User: What are the target and the starting design?

Expert: The target is a bacterial HicB-like antitoxin, and the binder is a nanobody.

User: Here is the target sequence: MKFKAVIRKGEDFGYVAEVPSLPGCVSQGDSIRKAIANIKEAIGLYIEDMKPEEIKKAADSKTELYEIAV

And the starting nanobody: QVQLVESGGGLVQAGGSLTLSCVASGRTSSLKAMGWFRQAPGKEREFVAAILLGGGITNYADSVKGRFTISRDDAKNTVYLQMNSLKPEETAVYYCAAAKKVYVLNRPRYYDYWGQGTQVTVSS

The two are predicted to dock like this:
């Protein structure tokens, strides 16, 4: 089961990860690798309070990223 | 060990504004997130807003988006909640909370430290 995560550079230093389909599920790390490890742990904790059908819907998110030229 | 002290609560008419403050003291360098929760009589404590102290990311409950703004002042170890266009149903005790690890910003069980709360009353 996989979730889509967005990782960006933090304001001061390090990296921040978010899961768009799980509002409030976020993590930080000094490296991208650490931010990924931490968001995996956060997802595990987040879904503990969710029903199986809710978890599947969040994992099956139809969100897509597009590059839009301007 | 971290202590959190809220201030800025009070009585305000519907449509009015209030600014809540939360000052953190103690081992504040260990904190990674701070947030606001509220509890009305007879209701469960609900998420209002949170901010990542290192990353600057904010998160808001849907019911307050566009009206409330969370911000921080690192020099004062203070987090603010600007509340605009207040509604009577937002009458509650507002609690400041802080977390040593960032997991789930909108769930109270992931916050390690809590203030005593400040009453906000919004009258018609």
């Amino acid at each position: 089961m996989k979730f889509k995560a967005v990782i960006r550079k933090g304001e001061d230093f390090g990296y921040v990860a978010e899961v768009p389909s799980l509002p409030g599920c976020v993590s930080q790390g000094d490296s991208i690798r650490k931010a990924i490890a931490n968001i995996k742990e956060a997802i595990g904790l987040y879904i503990e309070d969710m029903k199986p059908e809710e978890i599947k819907k969040a994992a099956d998110s139809k969100t897509e990223l597009y590059e839009i030229a301007v | 060990q971290v202590q959190l002290v809220e201030s800025g609560g009070g009585l305000v008419q519907a449509g009015g504004s209030l600014t809540l403050s939360c000052v953190a003291s103690g081992r504040t360098s260990s904190l990674k997130a701070m947030g606001w929760f509220r509890q009305a009589p007879g209701k469960e404590r609900e998420f209002v807003a949170a901010i990542l102290l290192g990353g600057g990311i904010t998160n808001y409950a849907d019911s307050v988006k566009g009206r409330f703004t969370i911000s921080r002042d690192d020099a004062k170890n203070t987090v603010y909640l600007q509340m605009n266009s207040l509604k009577p149903e937002e009458t509650a005790v507002y609690y400041c909370a802080a977390a040593k690890k960032v997991y789930v910003l909108n769930r109270p069980r992931y916050y390690d430290y809590w203030g005593q709360g400040t009453q906000v009353t919004v009258s018609s």

How do they sit together?

Expert: Numbering runs sequentially along each chain, not by an antibody scheme. The nanobody's CDR3 pairs backbone to backbone with target Gly24 and Val26 and lies against the helix bearing Glu41, Leu45, Tyr46 and Asp49. CDR2 rests on the target's strands at Val16, Val26 and Gln28. All structures and binding effects here, however plausible, are computed rather than measured.

User: Is mutating the nanobody's leucine 53 to asparagine neutral for binding?

Expert: Yes, it is predicted to be neutral. In CDR2, Leu53 only grazes target Asp12 and Asn53 finds no lasting partner, so there is apparently little to lose.

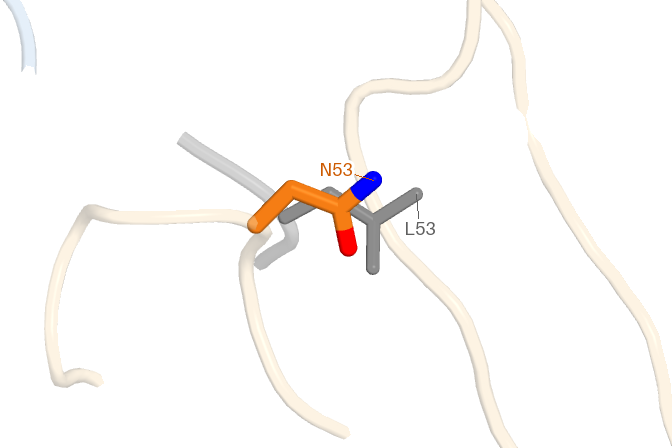
Leucine 53 to asparagine, with the old side chain gray and the new orange; target residues, blue in these close-ups, are too distant to appear. Each close-up shows one of several predicted models, with close polar atoms joined by dashes; the discussion ignores those that don't recur across predictions.

User: Is tyrosine 110 to leucine likely to strengthen binding?

Expert: No, it is probably neutral. Tyr110 in CDR3 packs against target Leu45 and hydrogen-bonds to its backbone. Leucine keeps neither contact, which suggests both are dispensable.

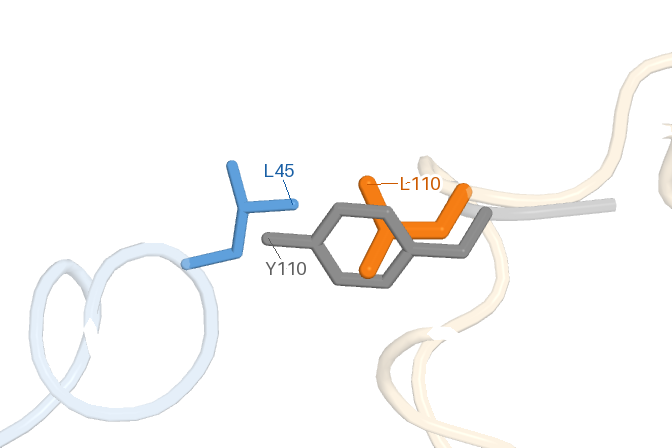
Tyrosine 110 to leucine, beside target Leu45.

User: Is complex formation favoured or disfavoured by arginine 107 to lysine?

Expert: Neither, in the predictions. Lysine loses this CDR3 arginine's packing against target Tyr46 and Asp49, but keeps the Asp49 salt bridge and the hydrogen bond to Tyr46's backbone. Either positive side chain seems to serve.

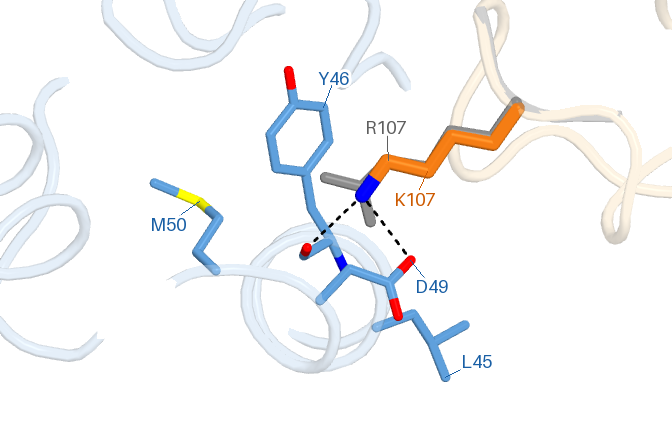
Arginine 107 to lysine, near target Tyr46 and Asp49.

User: Which binds more tightly, the leucine 105 to methionine variant or the current lead?

Expert: They are predicted to be equivalent. Both hydrophobic side chains lie on target Val26, and this CDR3 position keeps its backbone bond to Gly24.

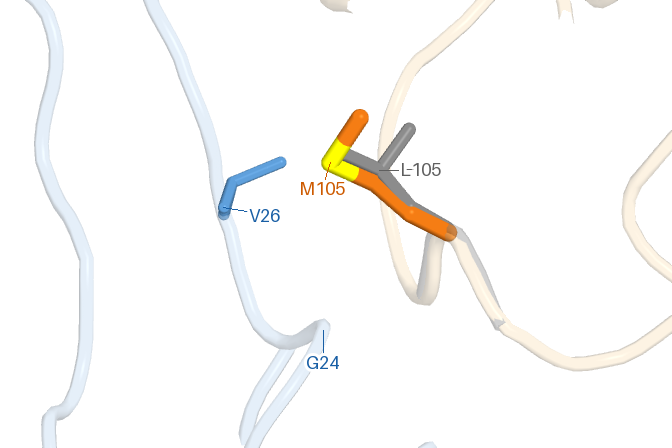
Leucine 105 to methionine, with target Gly24 and Val26.

User: Would you label isoleucine 57 to serine with tyrosine 103 to lysine beneficial, detrimental or neutral?

Expert: Neutral, as modelled. Ser57 in CDR2 still touches target Val16. In CDR3, Lys103 loses packing on target Ala42 but replaces tyrosine's hydrogen bond to Glu41 with a salt bridge, keeping the Leu45 contact and the backbone bond to Val26.

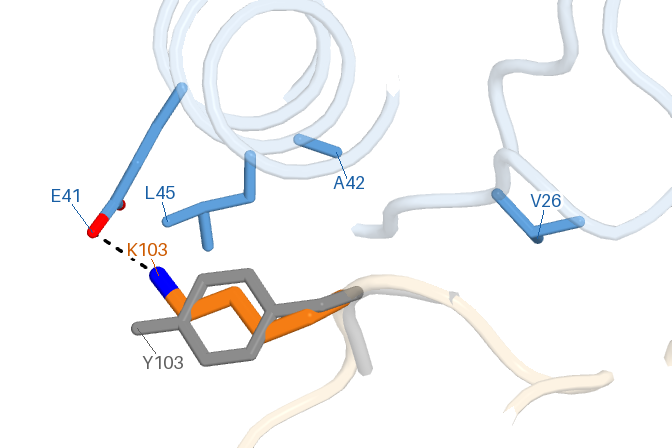
Tyrosine 103 to lysine, among target Val26, Glu41, Ala42 and Leu45.

User: Is binding diminished by glycine 56 to asparagine with tyrosine 103 to phenylalanine?

Expert: No, predicted binding is about the same, though the variant's placement is too uncertain to read contacts from. Gly56 in CDR2 only skims target Glu11, and phenylalanine lacks the hydroxyl that Tyr103 offers target Glu41.

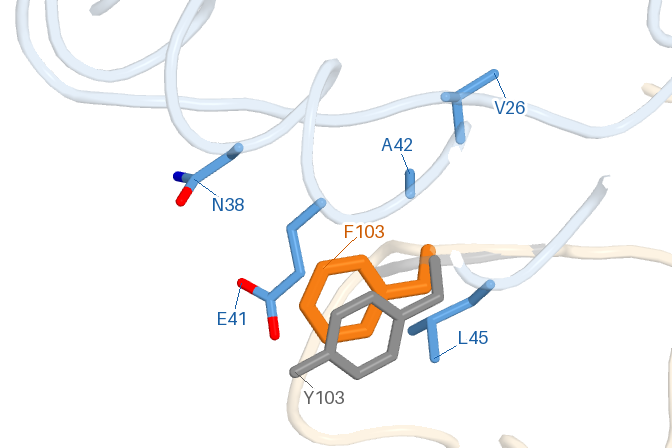
Tyrosine 103 to phenylalanine, near target Val26, Glu41 and Leu45.

User: Is lysine 32 to glutamate a neutral change?

Expert: No, it is predicted to be beneficial, and this variant becomes the current lead. Both residues merely brush target Gln28 from CDR1. Elsewhere, nanobody Leu52 shifts from target Val26 to Val16, and Arg109 loses its salt bridge to target Glu48. These contacts do not explain the gain.

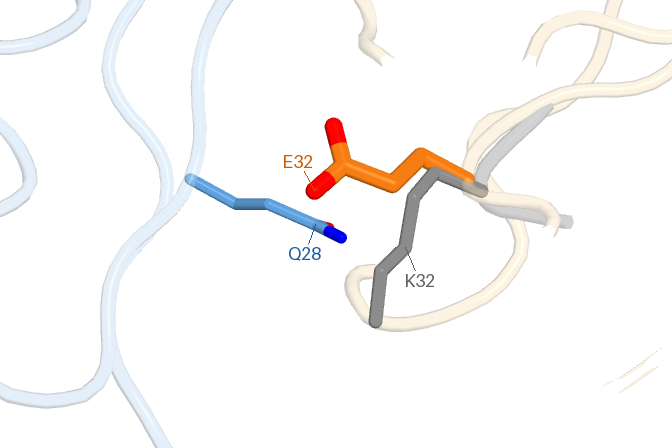
Lysine 32 to glutamate, beside target Gln28.

User: Are asparagine 59 to tyrosine and leucine 105 to tyrosine together likely to strengthen binding?

Expert: Yes, the predicted gain is large, and both are carried forward. Asn59 in CDR2 hardly reaches target Gly24, whereas the longer Tyr59 hydrogen-bonds to target Arg8 and Glu18 and packs on Glu18. Tyr105 keeps its backbone bond and covers target Gly24 as well as Val26, plausibly because a glycine leaves room for a flat ring. This variant alone cannot divide the credit.

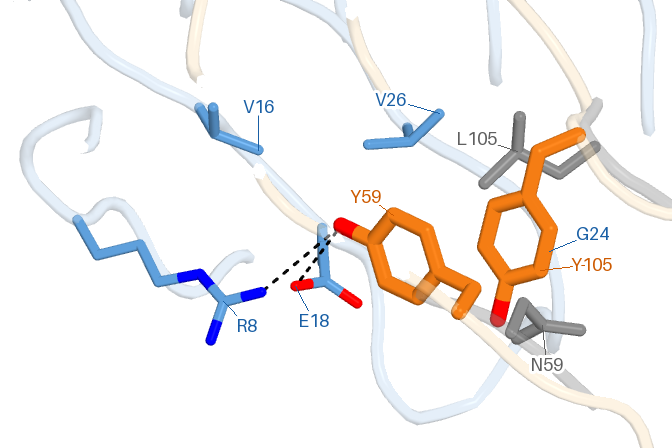
Leucine 105 to tyrosine and asparagine 59 to tyrosine, with target Arg8, Glu18, Gly24 and Val26.

User: Do glycine 55 to glutamine and valine 104 to isoleucine favour or disfavour the complex?

Expert: They favour it in the predictions, and both join the current lead. In CDR2, Gln55 gives up glycine's backbone hydrogen bonds to target Glu11 and Gln28 but packs on Val16. In CDR3, Ile104 touches target Gly24 and Tyr46 just as valine does. Added side-chain bulk may fill the interface better, at either position.

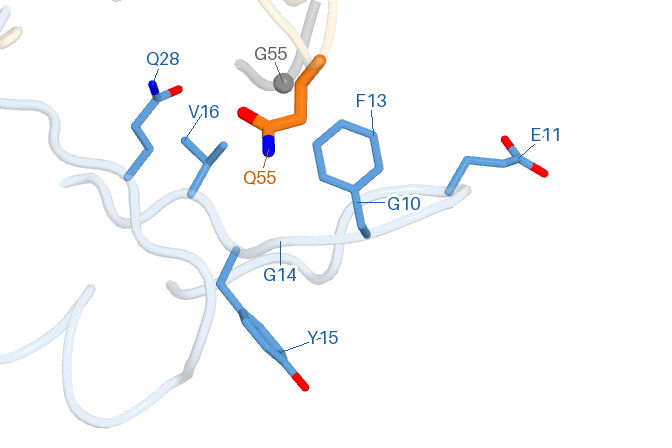
Glycine 55 to glutamine, near target Glu11, Val16 and Gln28.

User: Which binds more tightly, the current lead or a variant with tyrosine 103 to asparagine and asparagine 106 to glycine?

Expert: The current lead, by a wide predicted margin. Asn103 keeps the backbone bond to target Val26 but loses Glu41. Gly106 drops Asn106's hydrogen bond to the backbone of target Pro23. Nanobody Val102 and Ile104 also lose packing, so CDR3 may be loosening, with either mutation responsible.

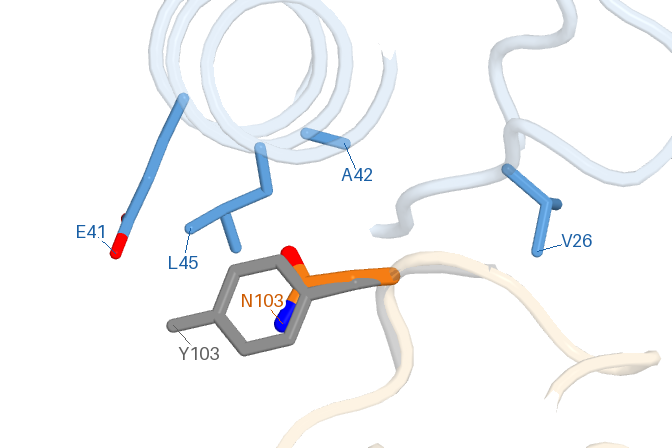
Tyrosine 103 to asparagine, among target Val26, Glu41, Ala42 and Leu45.

User: What label fits glutamate 32 to histidine with valine 102 to asparagine?

Expert: Strongly detrimental, as computed. Glu32 packs on target Gln28 in the current lead, while histidine scarcely meets it. Val102 in CDR3 rests on target Val26 and Gln28, but asparagine holds neither, and neighbouring Lys101 loses its hydrogen bond to target Asn38. An amide may suit that partly hydrophobic spot poorly, though the two effects are not separated.

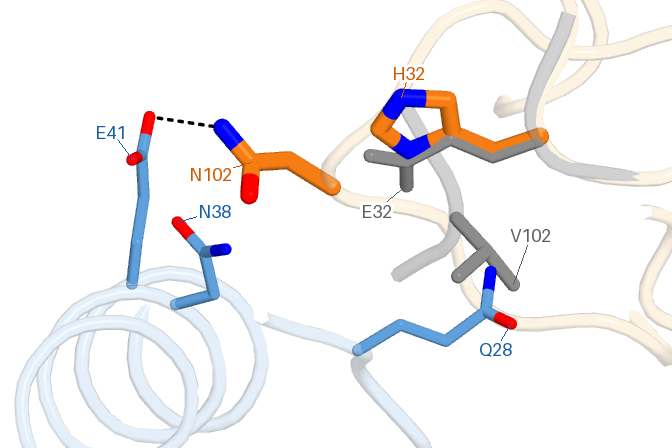
Valine 102 to asparagine and glutamate 32 to histidine, near target Gln28, Asn38 and Glu41, with the old binder laid onto the new pose.

User: Is binding diminished by reverting tyrosine 105 to leucine?

Expert: Yes, predicted binding falls. Leucine keeps the backbone bond and the contact with target Val26 but no longer covers Gly24, and nanobody Ile104 and Tyr59 lose some packing too. This isolates a contribution from Tyr105, probably through its broad ring, since methionine does no better than leucine in the starting design.

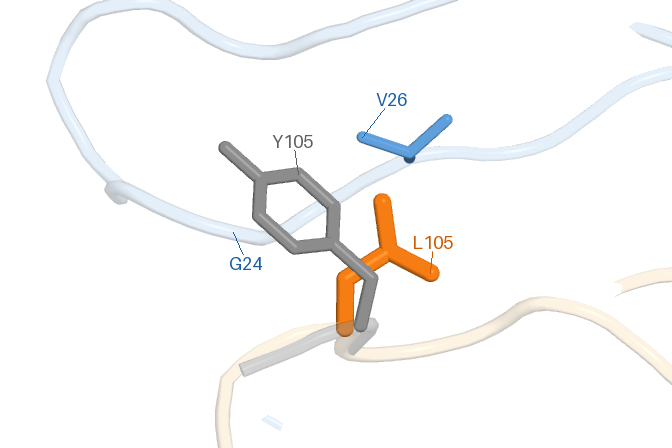
Tyrosine 105 to leucine, over target Gly24 and Val26.

User: Is valine 102 to threonine with arginine 109 to lysine neutral?

Expert: Yes, it is predicted to be. Threonine, branched like valine, stays on target Val26 and hydrogen-bonds to Gln28, so shape may matter more here than strict hydrophobicity. Lys109 in CDR3 loses arginine's salt bridges with target Glu48 and Asp49 at no evident net cost.

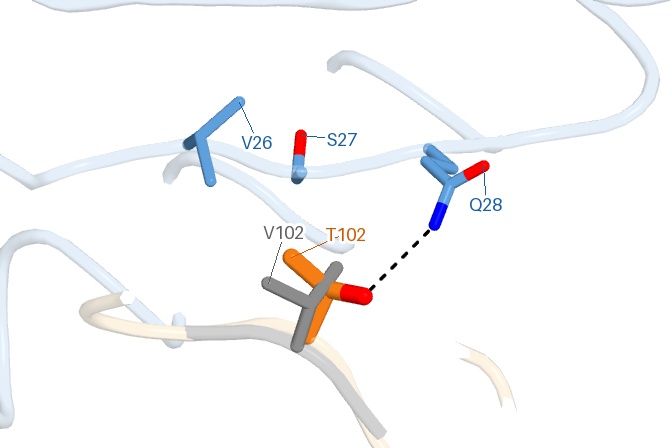
Valine 102 to threonine, along target Val26, Ser27 and Gln28.

User: Is glutamine 55 to proline with asparagine 106 to arginine likely to strengthen binding?

Expert: No, it probably weakens it. Pro55 keeps target Val16 and adds Gln28 packing and backbone contacts with Glu11 and Asp12, but nanobody Ile57 comes off Val16. Arg106 lies on target Pro23 and Gly24 without asparagine's hydrogen bond. Both variants that replace Asn106 fare worse, hinting that it matters, although each carries a second mutation.

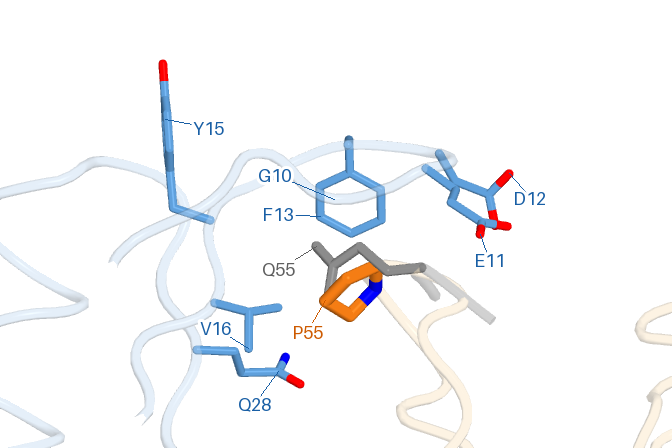
Glutamine 55 to proline, near target Glu11, Asp12, Val16 and Gln28.

User: Is the complex favoured or disfavoured by leucine 52 to aspartate with arginine 109 to tyrosine?

Expert: Strongly disfavoured in the predictions, with no reliable pose to inspect. In the current lead, Leu52 packs on target Val16 and Arg109 pairs with target Glu48 and Asp49. Since those salt bridges seem expendable with lysine, a charge against hydrophobic Val16 is the likelier problem, but that is an inference.

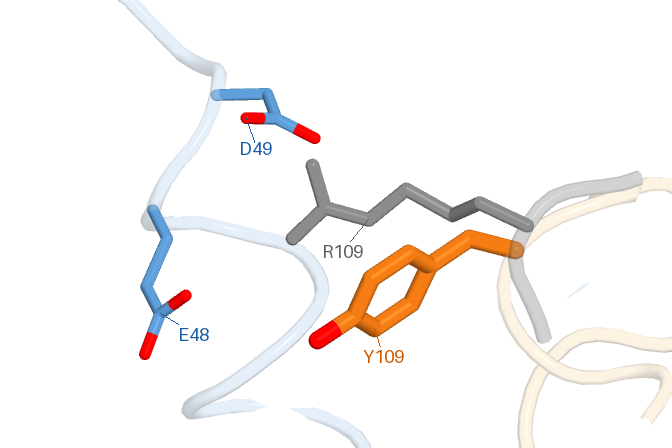
Arginine 109 to tyrosine, near target Glu48 and Asp49, with the variant laid onto the earlier design's pose.

User: Which binds more tightly, the current lead or a variant with leucine 52 to isoleucine and isoleucine 57 to phenylalanine?

Expert: The variant is predicted to, and it becomes the current lead. Ile52 makes only glancing contact where leucine packs on target Val16. Phe57 keeps Val16 and spreads across target Arg8, Lys9 and Gly10, while nanobody Glu32 and Gln55 gain hydrogen bonds to target Gln28. The ring's wider coverage is a plausible cause, though neither mutation is tried alone.

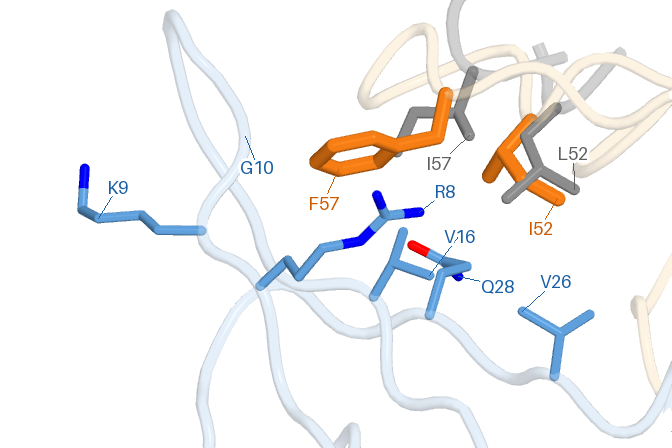
Isoleucine 57 to phenylalanine and leucine 52 to isoleucine, with target Arg8, Lys9, Gly10 and Val16.

User: And which label fits glycine 54 to alanine with tyrosine 103 to alanine?

Expert: Neutral, as modelled, so neither is kept. Ala54 in CDR2 packs on target Phe13, which glycine only brushes. Ala103 loses target Glu41 and Leu45 but keeps Ala42 and the backbone bond to Val26, while nanobody Ile104 picks up Leu45. The ring at 103 seems replaceable, unless Ala54 is masking a loss.

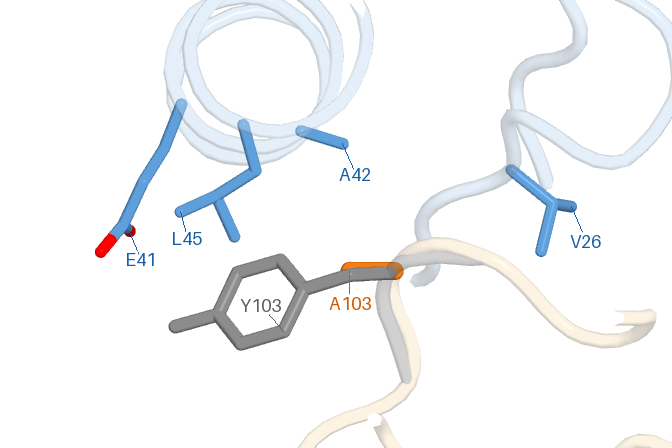
Tyrosine 103 to alanine, among target Val26, Glu41, Ala42 and Leu45.

User: Which design is best overall?

Expert: The one carrying Glu32, Ile52, Gln55, Phe57, Tyr59, Ile104 and Tyr105. Its modelled interface is confident, and it is predicted to bind far better than the start.

Its sequence is: QVQLVESGGGLVQAGGSLTLSCVASGRTSSLEAMGWFRQAPGKEREFVAAIILGQGFTYYADSVKGRFTISRDDAKNTVYLQMNSLKPEETAVYYCAAAKKVYIYNRPRYYDYWGQGTQVTVSS

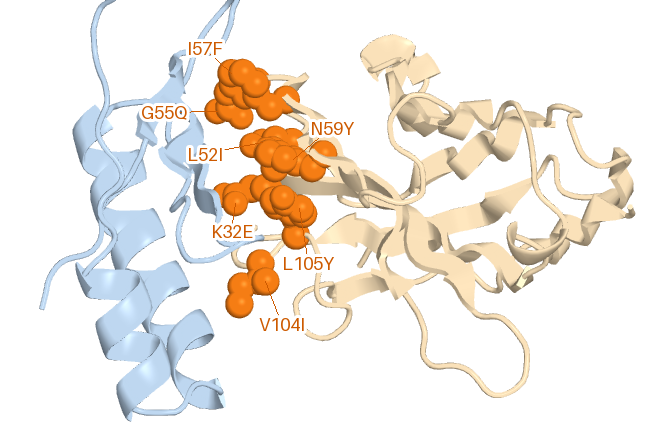
The final complex, with the target pale blue, the binder pale orange and side chains that differ from the start as orange spheres.

User: What does this target want from a binder?

Expert: The predictions favour a CDR3 whose backbone at 103 and 105 pairs with target Val26 and Gly24. Tyrosine at 105 has the clearest support, alongside a branched residue at 102, isoleucine at 104 and a positive charge at 107 facing target Asp49. In CDR2, they favour broad coverage of the target's strands: glutamine at 55, phenylalanine at 57 and tyrosine at 59 reaching target Arg8 and Glu18. In CDR1, glutamate at 32 is preferred to lysine, beside target Gln28.

Nanobody positions 53 and 110 look tolerant, as does 103 in several variants. The changes to avoid are leucine at 105 and, on evidence from paired mutations only, aspartate at 52, asparagine at 102 and replacement of Asn106.